# Tuning a nanobody against ZapA

We begin with a 114-residue nanobody resting against a largely helical face of ZapA, a bacterial cell division protein. Its CDR2 loop supplies much of the contact, with CDR1 and CDR3 alongside.

Here is the target: MKHISYSFSDSDIEVILFTLTVFPSLELEETEAQAAINLQCCRSAGEKLIKRRTDIAPNEFRVIYASLHAAQLINQGELETDTETKKKCTGYLFTINKLVSIFDKQMS

And here is the starting binder: DVQLQESGGGLVQAGGSLRLSCAASGSVSSFNSMGWWRQAPGKEREFVARIFSVGWIDLADSVKGRFTISIDSAENTLALQMNRLKPEDTAVYYCFARDDNEYWGQGTQVTVSS

Predicted structure:
Amino acid sequence: MKHISYSFSDSDIEVILFTLTVFPSLELEETEAQAAINLQCCRSAGEKLIKRRTDIAPNEFRVIYASLHAAQLINQGELETDTETKKKCTGYLFTINKLVSIFDKQMS
Amino acid sequence: DVQLQESGGGLVQAGGSLRLSCAASGSVSSFNSMGWWRQAPGKEREFVARIFSVGWIDLADSVKGRFTISIDSAENTLALQMNRLKPEDTAVYYCFARDDNEYWGQGTQVTVSS
């Protein structure tokens, strides 16, 4: 499995922290057990990103990627959310698209 | 065009408390993050605390358990509650804020006497 080899800027981290906060509220998982696991991974990923740690686990990268992709779908009108969340996603449009593109390349 | 103004610094005995405030010329909710850095004489500026707009908080290890950072929406201010102050906390404390740009206040002096 490839590791993500990208240095996140402060702006990147701010956007990822936002999407990690939004993702559990979208309730996209099929089971509550998977939702609980994803929530724990979102919390752990955010804590590591804040400290710029280098030991982000593969499942933590997967929730970062999923959260960014969900935000991209919100911007495209393909996933519904509240008005305030959509406004923030739109304000982060370029950074969300950039980060998804990076993850697409490295997680394929 | 964004201006930040710190207040609440002063002289306090070791073990005491101070509360710093930072007022912004615009809404505090408009930034992606806000926080505090400090600089002691002859040392480099060091990170103290930051809060992200979605509520994530980052504290330097040296202040965990003693300092609390918060946003007061009613007052439109960033606050730093500093408890159990030590002489090592003596420094000029700078408010900062980020959106696409970084903004810094002029600083407020905190002096902790032994």

Numbering runs sequentially along each chain, without an antibody scheme. Every structure we discuss, and every gain, loss or tie, is computed rather than measured.

The binder's Trp56 lies against ZapA's Leu17, Arg43, Gly46, Glu47 and Ile50 and hydrogen-bonds to its Thr21. Nearby, the binder's Phe52 covers target Glu14 and Leu17. That same glutamate meets the binder's Asn32, Ser33 and Arg98, while ZapA's Lys51 forms a salt bridge with binder Asp58. This design is our current lead, and each candidate is made from, and compared with, the lead of the moment.

## 1. N32G/R50G/F52K

We change the binder by N32G/R50G/F52K, and the predicted outcome for binding is a steep decline. In the lead, binder Asn32 hydrogen-bonds to target Tyr92, binder Arg50 bonds to the backbone of target Ile50, and the ring of binder Phe52 shelters target Leu17. Glycine has no side chain to offer, and lysine puts a charge where the ring was. The candidate cannot be placed reliably on ZapA, and we cannot divide the blame.

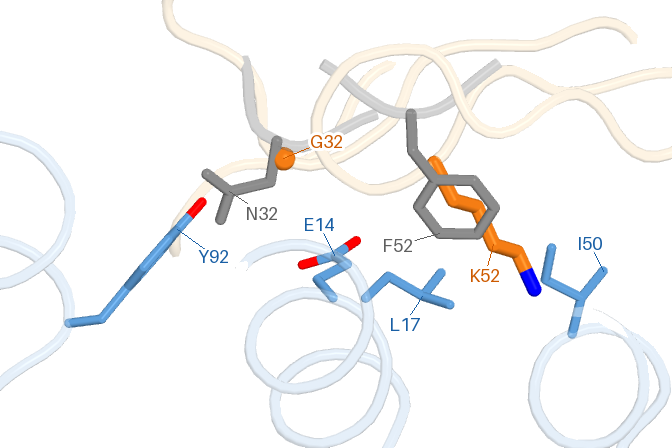
F52K and N32G, laid onto the lead's pose, with old side chains gray, new ones orange, and ZapA's Glu14, Leu17, Ile50 and Tyr92 blue. Throughout, dashed lines are the polar contacts of just the one model drawn; only those that persist from model to model count as bonds in the text.

## 2. F52Y/V54A/R98D

The F52Y/V54A/R98D variant is predicted to bind less tightly than the current lead. Its position on the target is uncertain, so we reason from the old contacts. Alanine shortens the binder's Val54, which leans on target Phe18, and aspartate reverses the charge that pairs with target Glu14. Repulsion is a plausible cause, though no mutation is isolated here.

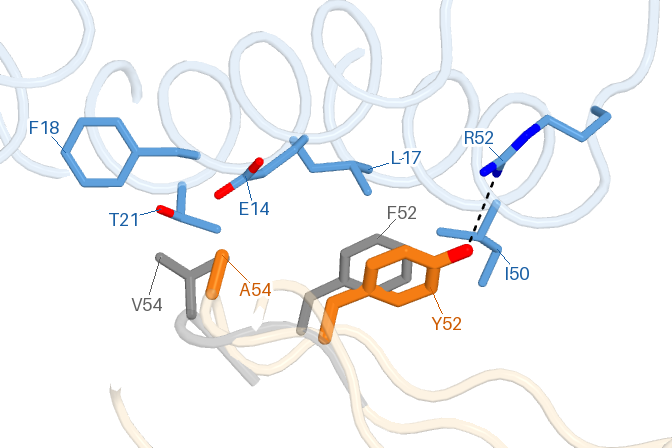
F52Y and V54A beside ZapA's Glu14, Leu17, Phe18, Thr21, Ile50 and Arg52.

## 3. N32Y/F52R/D58H

Consider N32Y/F52R/D58H: probably far looser than the current lead, by prediction. The binder trades a compact amide beside target Tyr92 for a bulky ring, an aromatic face on target Leu17 for a cation, and the acid paired with target Lys51 for histidine. Any of these could hurt, and no dependable complex emerges to tell us which does.

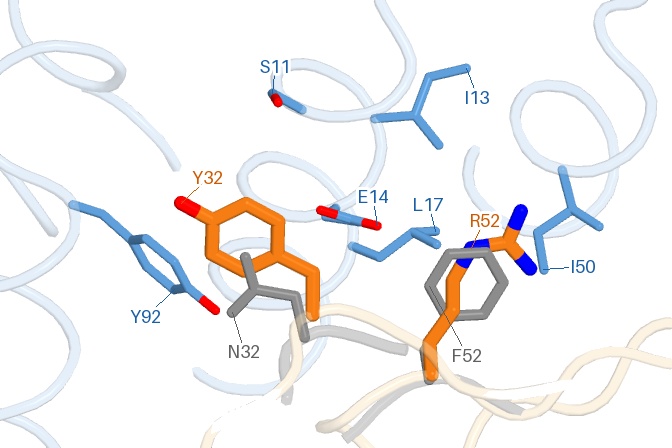
N32Y and F52R, superimposed on the lead's pose, near ZapA's Glu14, Leu17, Ile50 and Tyr92.

## 4. R98I

If we mutate the binder by R98I, it is expected to bind less strongly. Arg98, in the binder's CDR3, hydrogen-bonds to target Ser11 and forms a salt bridge with target Glu14. Isoleucine can do neither. The new arrangement is unresolved, but this single mutation suggests that the acidic patch favors a long, positively charged partner.

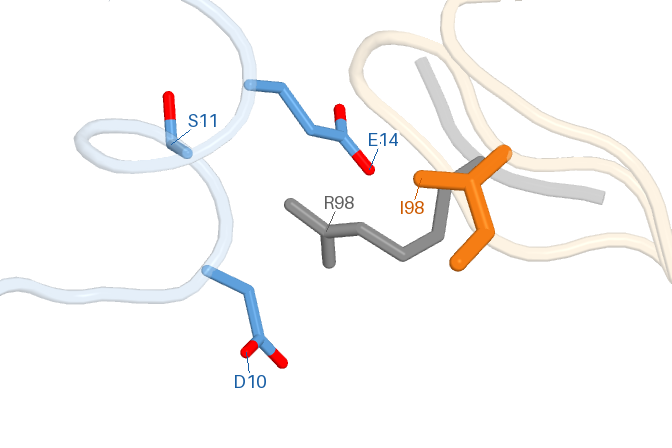
R98I with ZapA's Asp10, Ser11 and Glu14.

## 5. S53P

The S53P mutation leaves predicted affinity about where it is. The binder's Ser53 hydrogen-bonds to target Lys88, whereas proline gives up that bond and only grazes target Tyr92. We can infer that the bond is worth little, as is common when water can take its place. We keep the starting design.

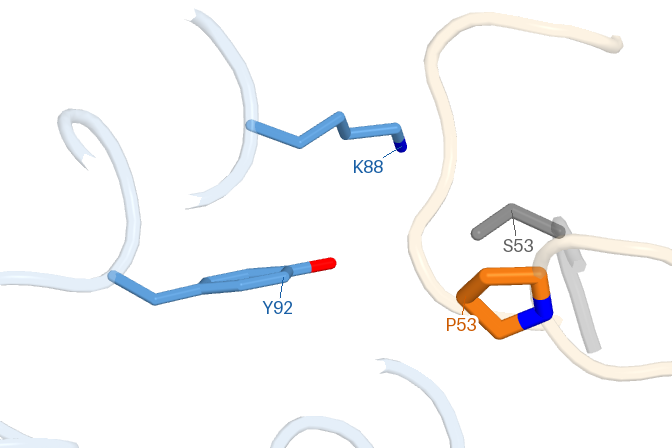
S53P with ZapA's Lys88 and Tyr92.

## 6. N32Y

The modelled interaction between ZapA and the N32Y variant suffers badly. The binder's Asn32 fits against target Glu14 and Tyr92, hydrogen-bonding to the latter, and with tyrosine there we get no trustworthy placement. The likely reading is that the ring is too large for this polar niche. Notice that this mutation alone could account for the decline of candidate 3, though that does not clear its companions.

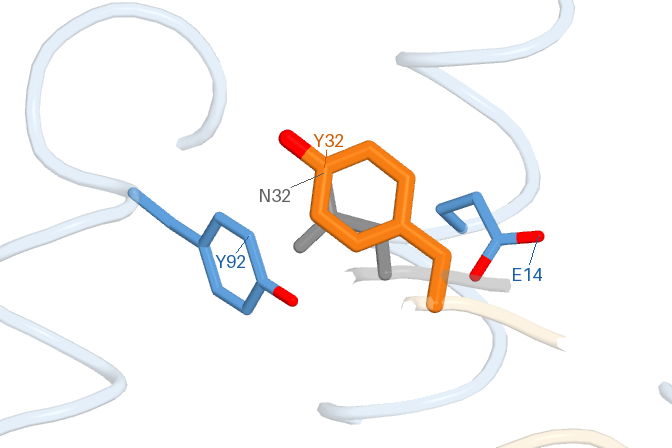
N32Y beside ZapA's Glu14 and Tyr92.

## 7. I57L/L59E/E102D

We make the change I57L/L59E/E102D, and the computed outcome is a decline in binding. In the lead, binder Ile57 just brushes target Ile50, the backbone of binder Leu59 bonds to target Lys51, and binder Glu102 sits near another acid, target Asp10. In principle the backbone bond could survive, and aspartate keeps the same charge. With no reliable new structure, the contacts do not explain this loss.

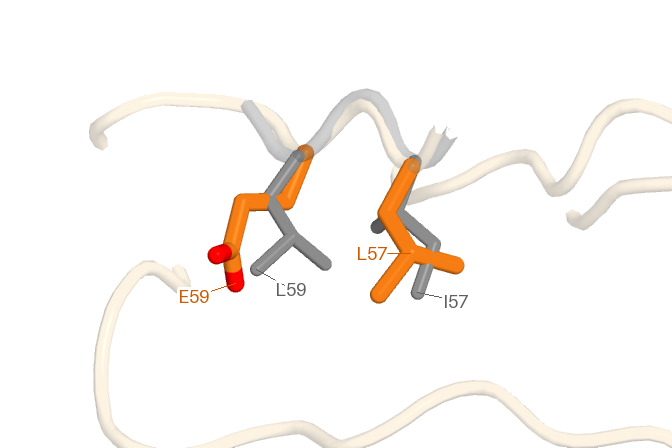
L59E and I57L, with no ZapA residue near enough to be drawn.

## 8. S53T

The S53T variant is predicted to bind more tightly than the current lead. Yet the serine's hydrogen bond to target Lys88 disappears, threonine makes no lasting contact, and the binder's Trp56 loses touch with target Glu47. The contacts do not account for the gain; perhaps the branched side chain steadies the loop. We carry Thr53 forward in a new lead.

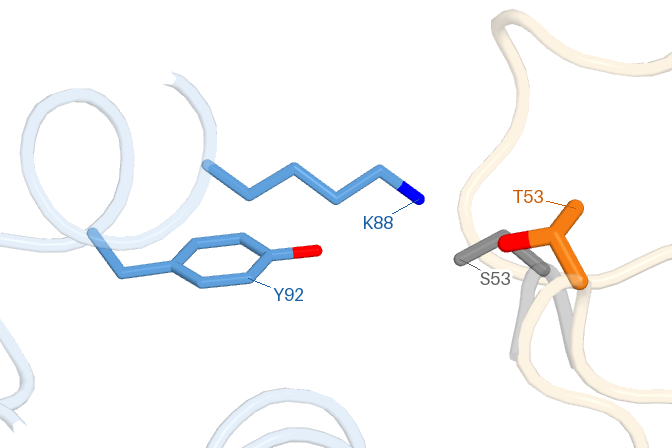
S53T near ZapA's Lys88 and Tyr92.

## 9. V54S

Now take V54S: probably tighter than the current lead, as modelled. Serine keeps the contact that the binder's valine makes with target Phe18, and a backbone hydrogen bond to target Thr21 appears. A smaller, unbranched side chain may let the loop settle closer to the helix. Ser54 joins Thr53 in the lead.

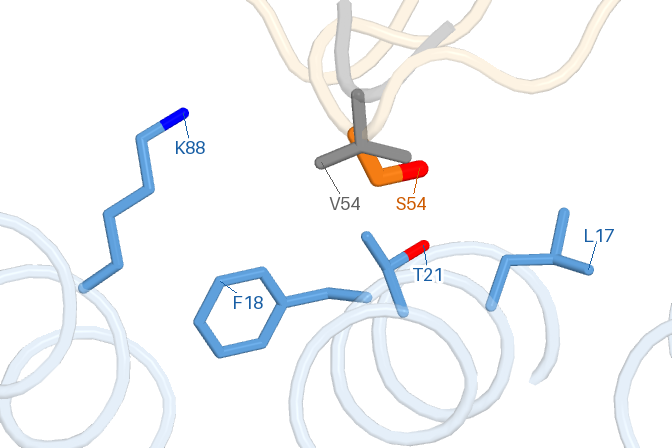
V54S among ZapA's Leu17, Phe18, Thr21 and Lys88.

## 10. W56L

If we introduce W56L, the binder is expected to hold ZapA far less strongly. In the lead, its Trp56 spans target Leu17, Arg43, Gly46 and Ile50, with hydrogen bonds to target Thr21 and the Leu17 backbone. Leucine is hydrophobic too, but lacks both the broad indole and its NH donor, and the candidate finds no convincing seat. Greasiness alone seems insufficient here.

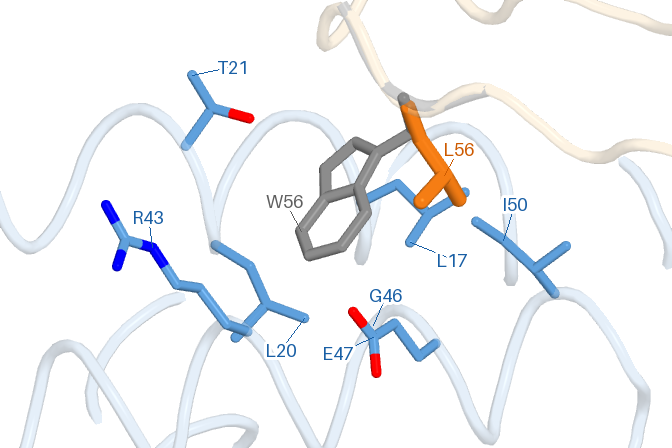
W56L, overlaid on the lead's pose, among ZapA's Leu17, Thr21, Arg43, Gly46 and Ile50.

## 11. N32Y/F52R/R98Y

The N32Y/F52R/R98Y mutations severely compromise predicted affinity. Each replaced binder residue touches target Glu14 in the lead: Asn32 with a hydrogen bond, Phe52 with its ring, and Arg98 with a salt bridge. Where the replacements sit is uncertain. The result agrees with what N32Y does alone, so it says little about the other two.

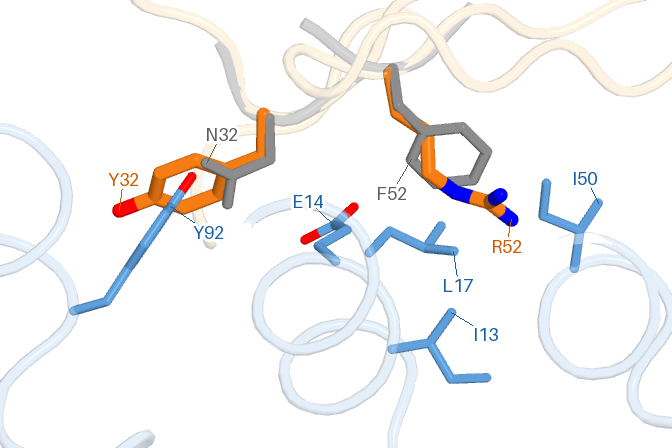
F52R and N32Y, set onto the lead's pose, with ZapA's Ile13, Glu14, Leu17, Ile50 and Tyr92.

## 12. R98T

The computed interaction between ZapA and the R98T variant suffers greatly. The binder's arginine reaches target Asp10, Ser11 and Glu14, while threonine holds on to none of them. The damage also spreads: binder Asn32 loses its hydrogen bonds to target Glu14 and Tyr92, and binder Ser33 loses its bond to that glutamate. Together with R98I, this suggests that arginine's reach and charge help hold the whole polar cluster in place.

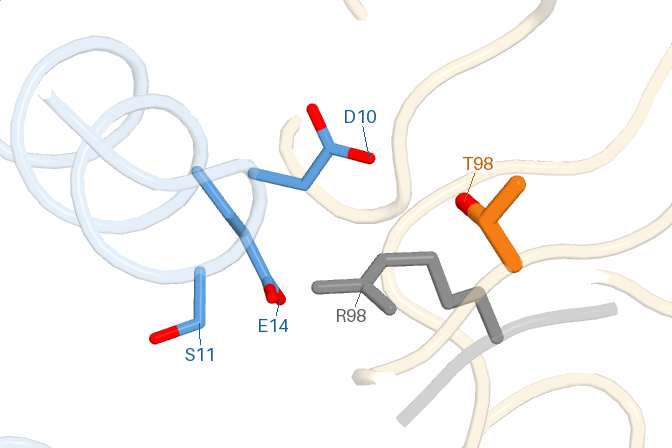
R98T beside ZapA's Asp10, Ser11 and Glu14.

## 13. S54T

We change the binder by S54T, and the predicted result is a large drop in binding. Threonine still touches target Phe18, but the backbone bond to target Thr21 goes. So do the hydrogen bonds from binder Asn32, Ser33 and Arg98 to target Tyr92, Glu14 and Ser11, respectively. Threonine branches like valine, and both fare worse than serine, so we suspect that the extra bulk shifts the binder's seating.

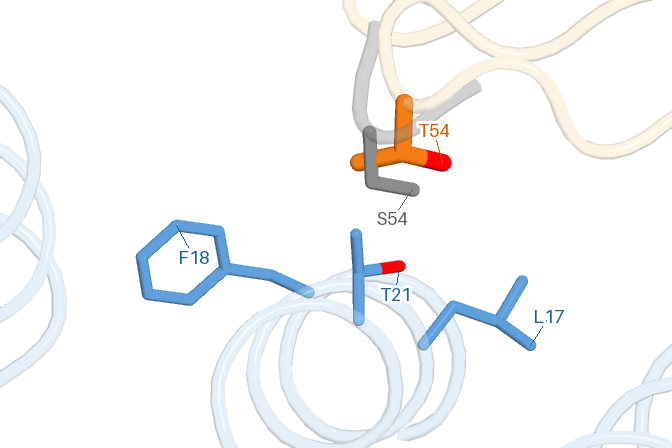
S54T with ZapA's Leu17, Phe18 and Thr21.

## 14. R50P

The R50P variant is predicted to bind far less tightly than the current lead. The binder's Arg50 hydrogen-bonds to the backbone of ZapA's Ile50, which proline cannot do. Proline also tends to disrupt strands such as the one entering CDR2. Without a credible model of the complex, we cannot separate a lost bond from a distorted fold.

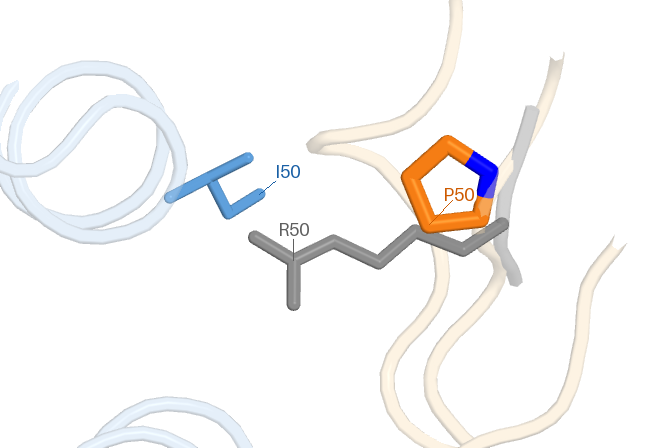
R50P, placed onto the lead's pose, next to ZapA's Ile50.

## 15. S30R/F52Y/T53Y

Consider S30R/F52Y/T53Y: probably tighter than the current lead, by computation. The binder's Tyr53 rests against target Phe18 and Lys88, where threonine hardly reaches the lysine. Binder Tyr52 keeps the ring contacts with target Glu14, Leu17 and Ile50 and adds a hydrogen bond to target Arg52. Binder position 30 makes no persistent contact before or after.

Elsewhere, binder Asn32 and Trp56 regain close contact with target Tyr92 and Glu47, respectively. Binder Arg98 leaves target Asp10, and binder Arg50 loses its backbone bond and sits near the like charge of target Arg52. Either tyrosine could plausibly help, and all three mutations go forward.

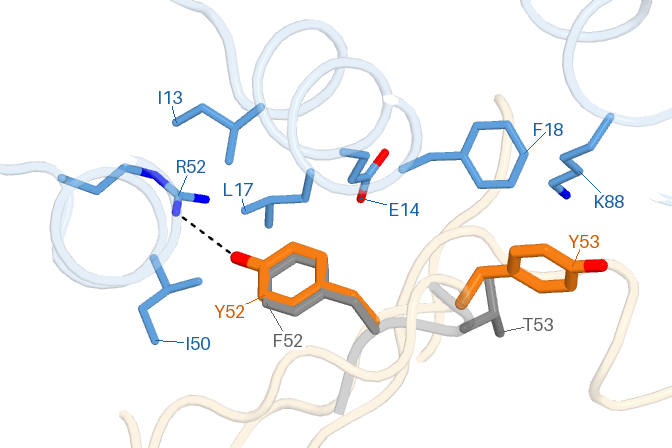
F52Y and T53Y among ZapA's Glu14, Leu17, Phe18, Ile50, Arg52 and Lys88.

## 16. Y52F

If we apply Y52F, the binder is expected to bind about as strongly. The ring keeps its contacts but loses the hydrogen bond to target Arg52. In exchange, binder Arg50 escapes that like charge and bonds again to the backbone of target Ile50. The hydroxyl therefore looks dispensable, and the previous gain more likely comes from Tyr53, although S30R is never tested apart from it. The lead keeps Tyr52.

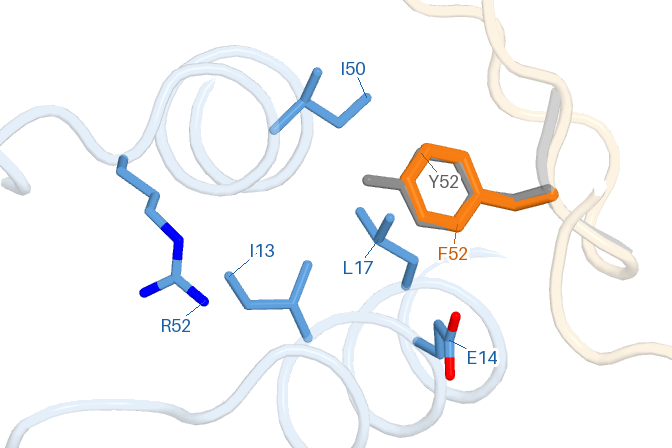
Y52F with ZapA's Ile13, Glu14, Leu17, Ile50 and Arg52.

## What ZapA asks of a binder

The best design is candidate 15, carrying S30R/F52Y/S53Y/V54S relative to the start. It is predicted to bind far better than the starting nanobody, with a confidently modelled interface.

Here is its sequence: DVQLQESGGGLVQAGGSLRLSCAASGSVSRFNSMGWWRQAPGKEREFVARIYYSGWIDLADSVKGRFTISIDSAENTLALQMNRLKPEDTAVYYCFARDDNEYWGQGTQVTVSS

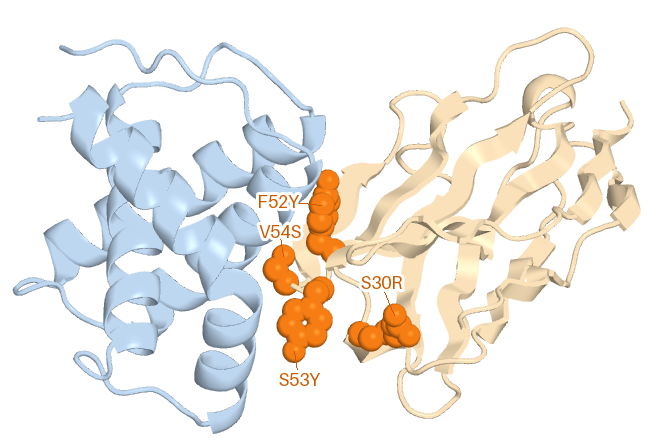
The whole final complex, with ZapA pale blue, the binder pale orange, and side chains that differ from the start as orange spheres.

The predictions favor an aromatic CDR2 over ZapA's Leu17, Phe18 and Ile50. On the binder, that means tryptophan at 56, phenylalanine or tyrosine at 52, and probably tyrosine at the more tolerant position 53. At 54 they prefer a small, unbranched serine, although its backbone bond to target Thr21 is absent from the final model.

They also favor a polar cluster around target Glu14, built from the binder's compact Asn32, its Ser33 and its long, positive Arg98. Target Lys51 pairs with binder Asp58 and Asp61 in the final model, though neither these acids nor Ser33 is tested alone.

What the predictions tell us to avoid in the binder is a bulky ring at 32, proline at 50, branching at 54, shrinking Trp56 to leucine, and a short, uncharged side chain at 98.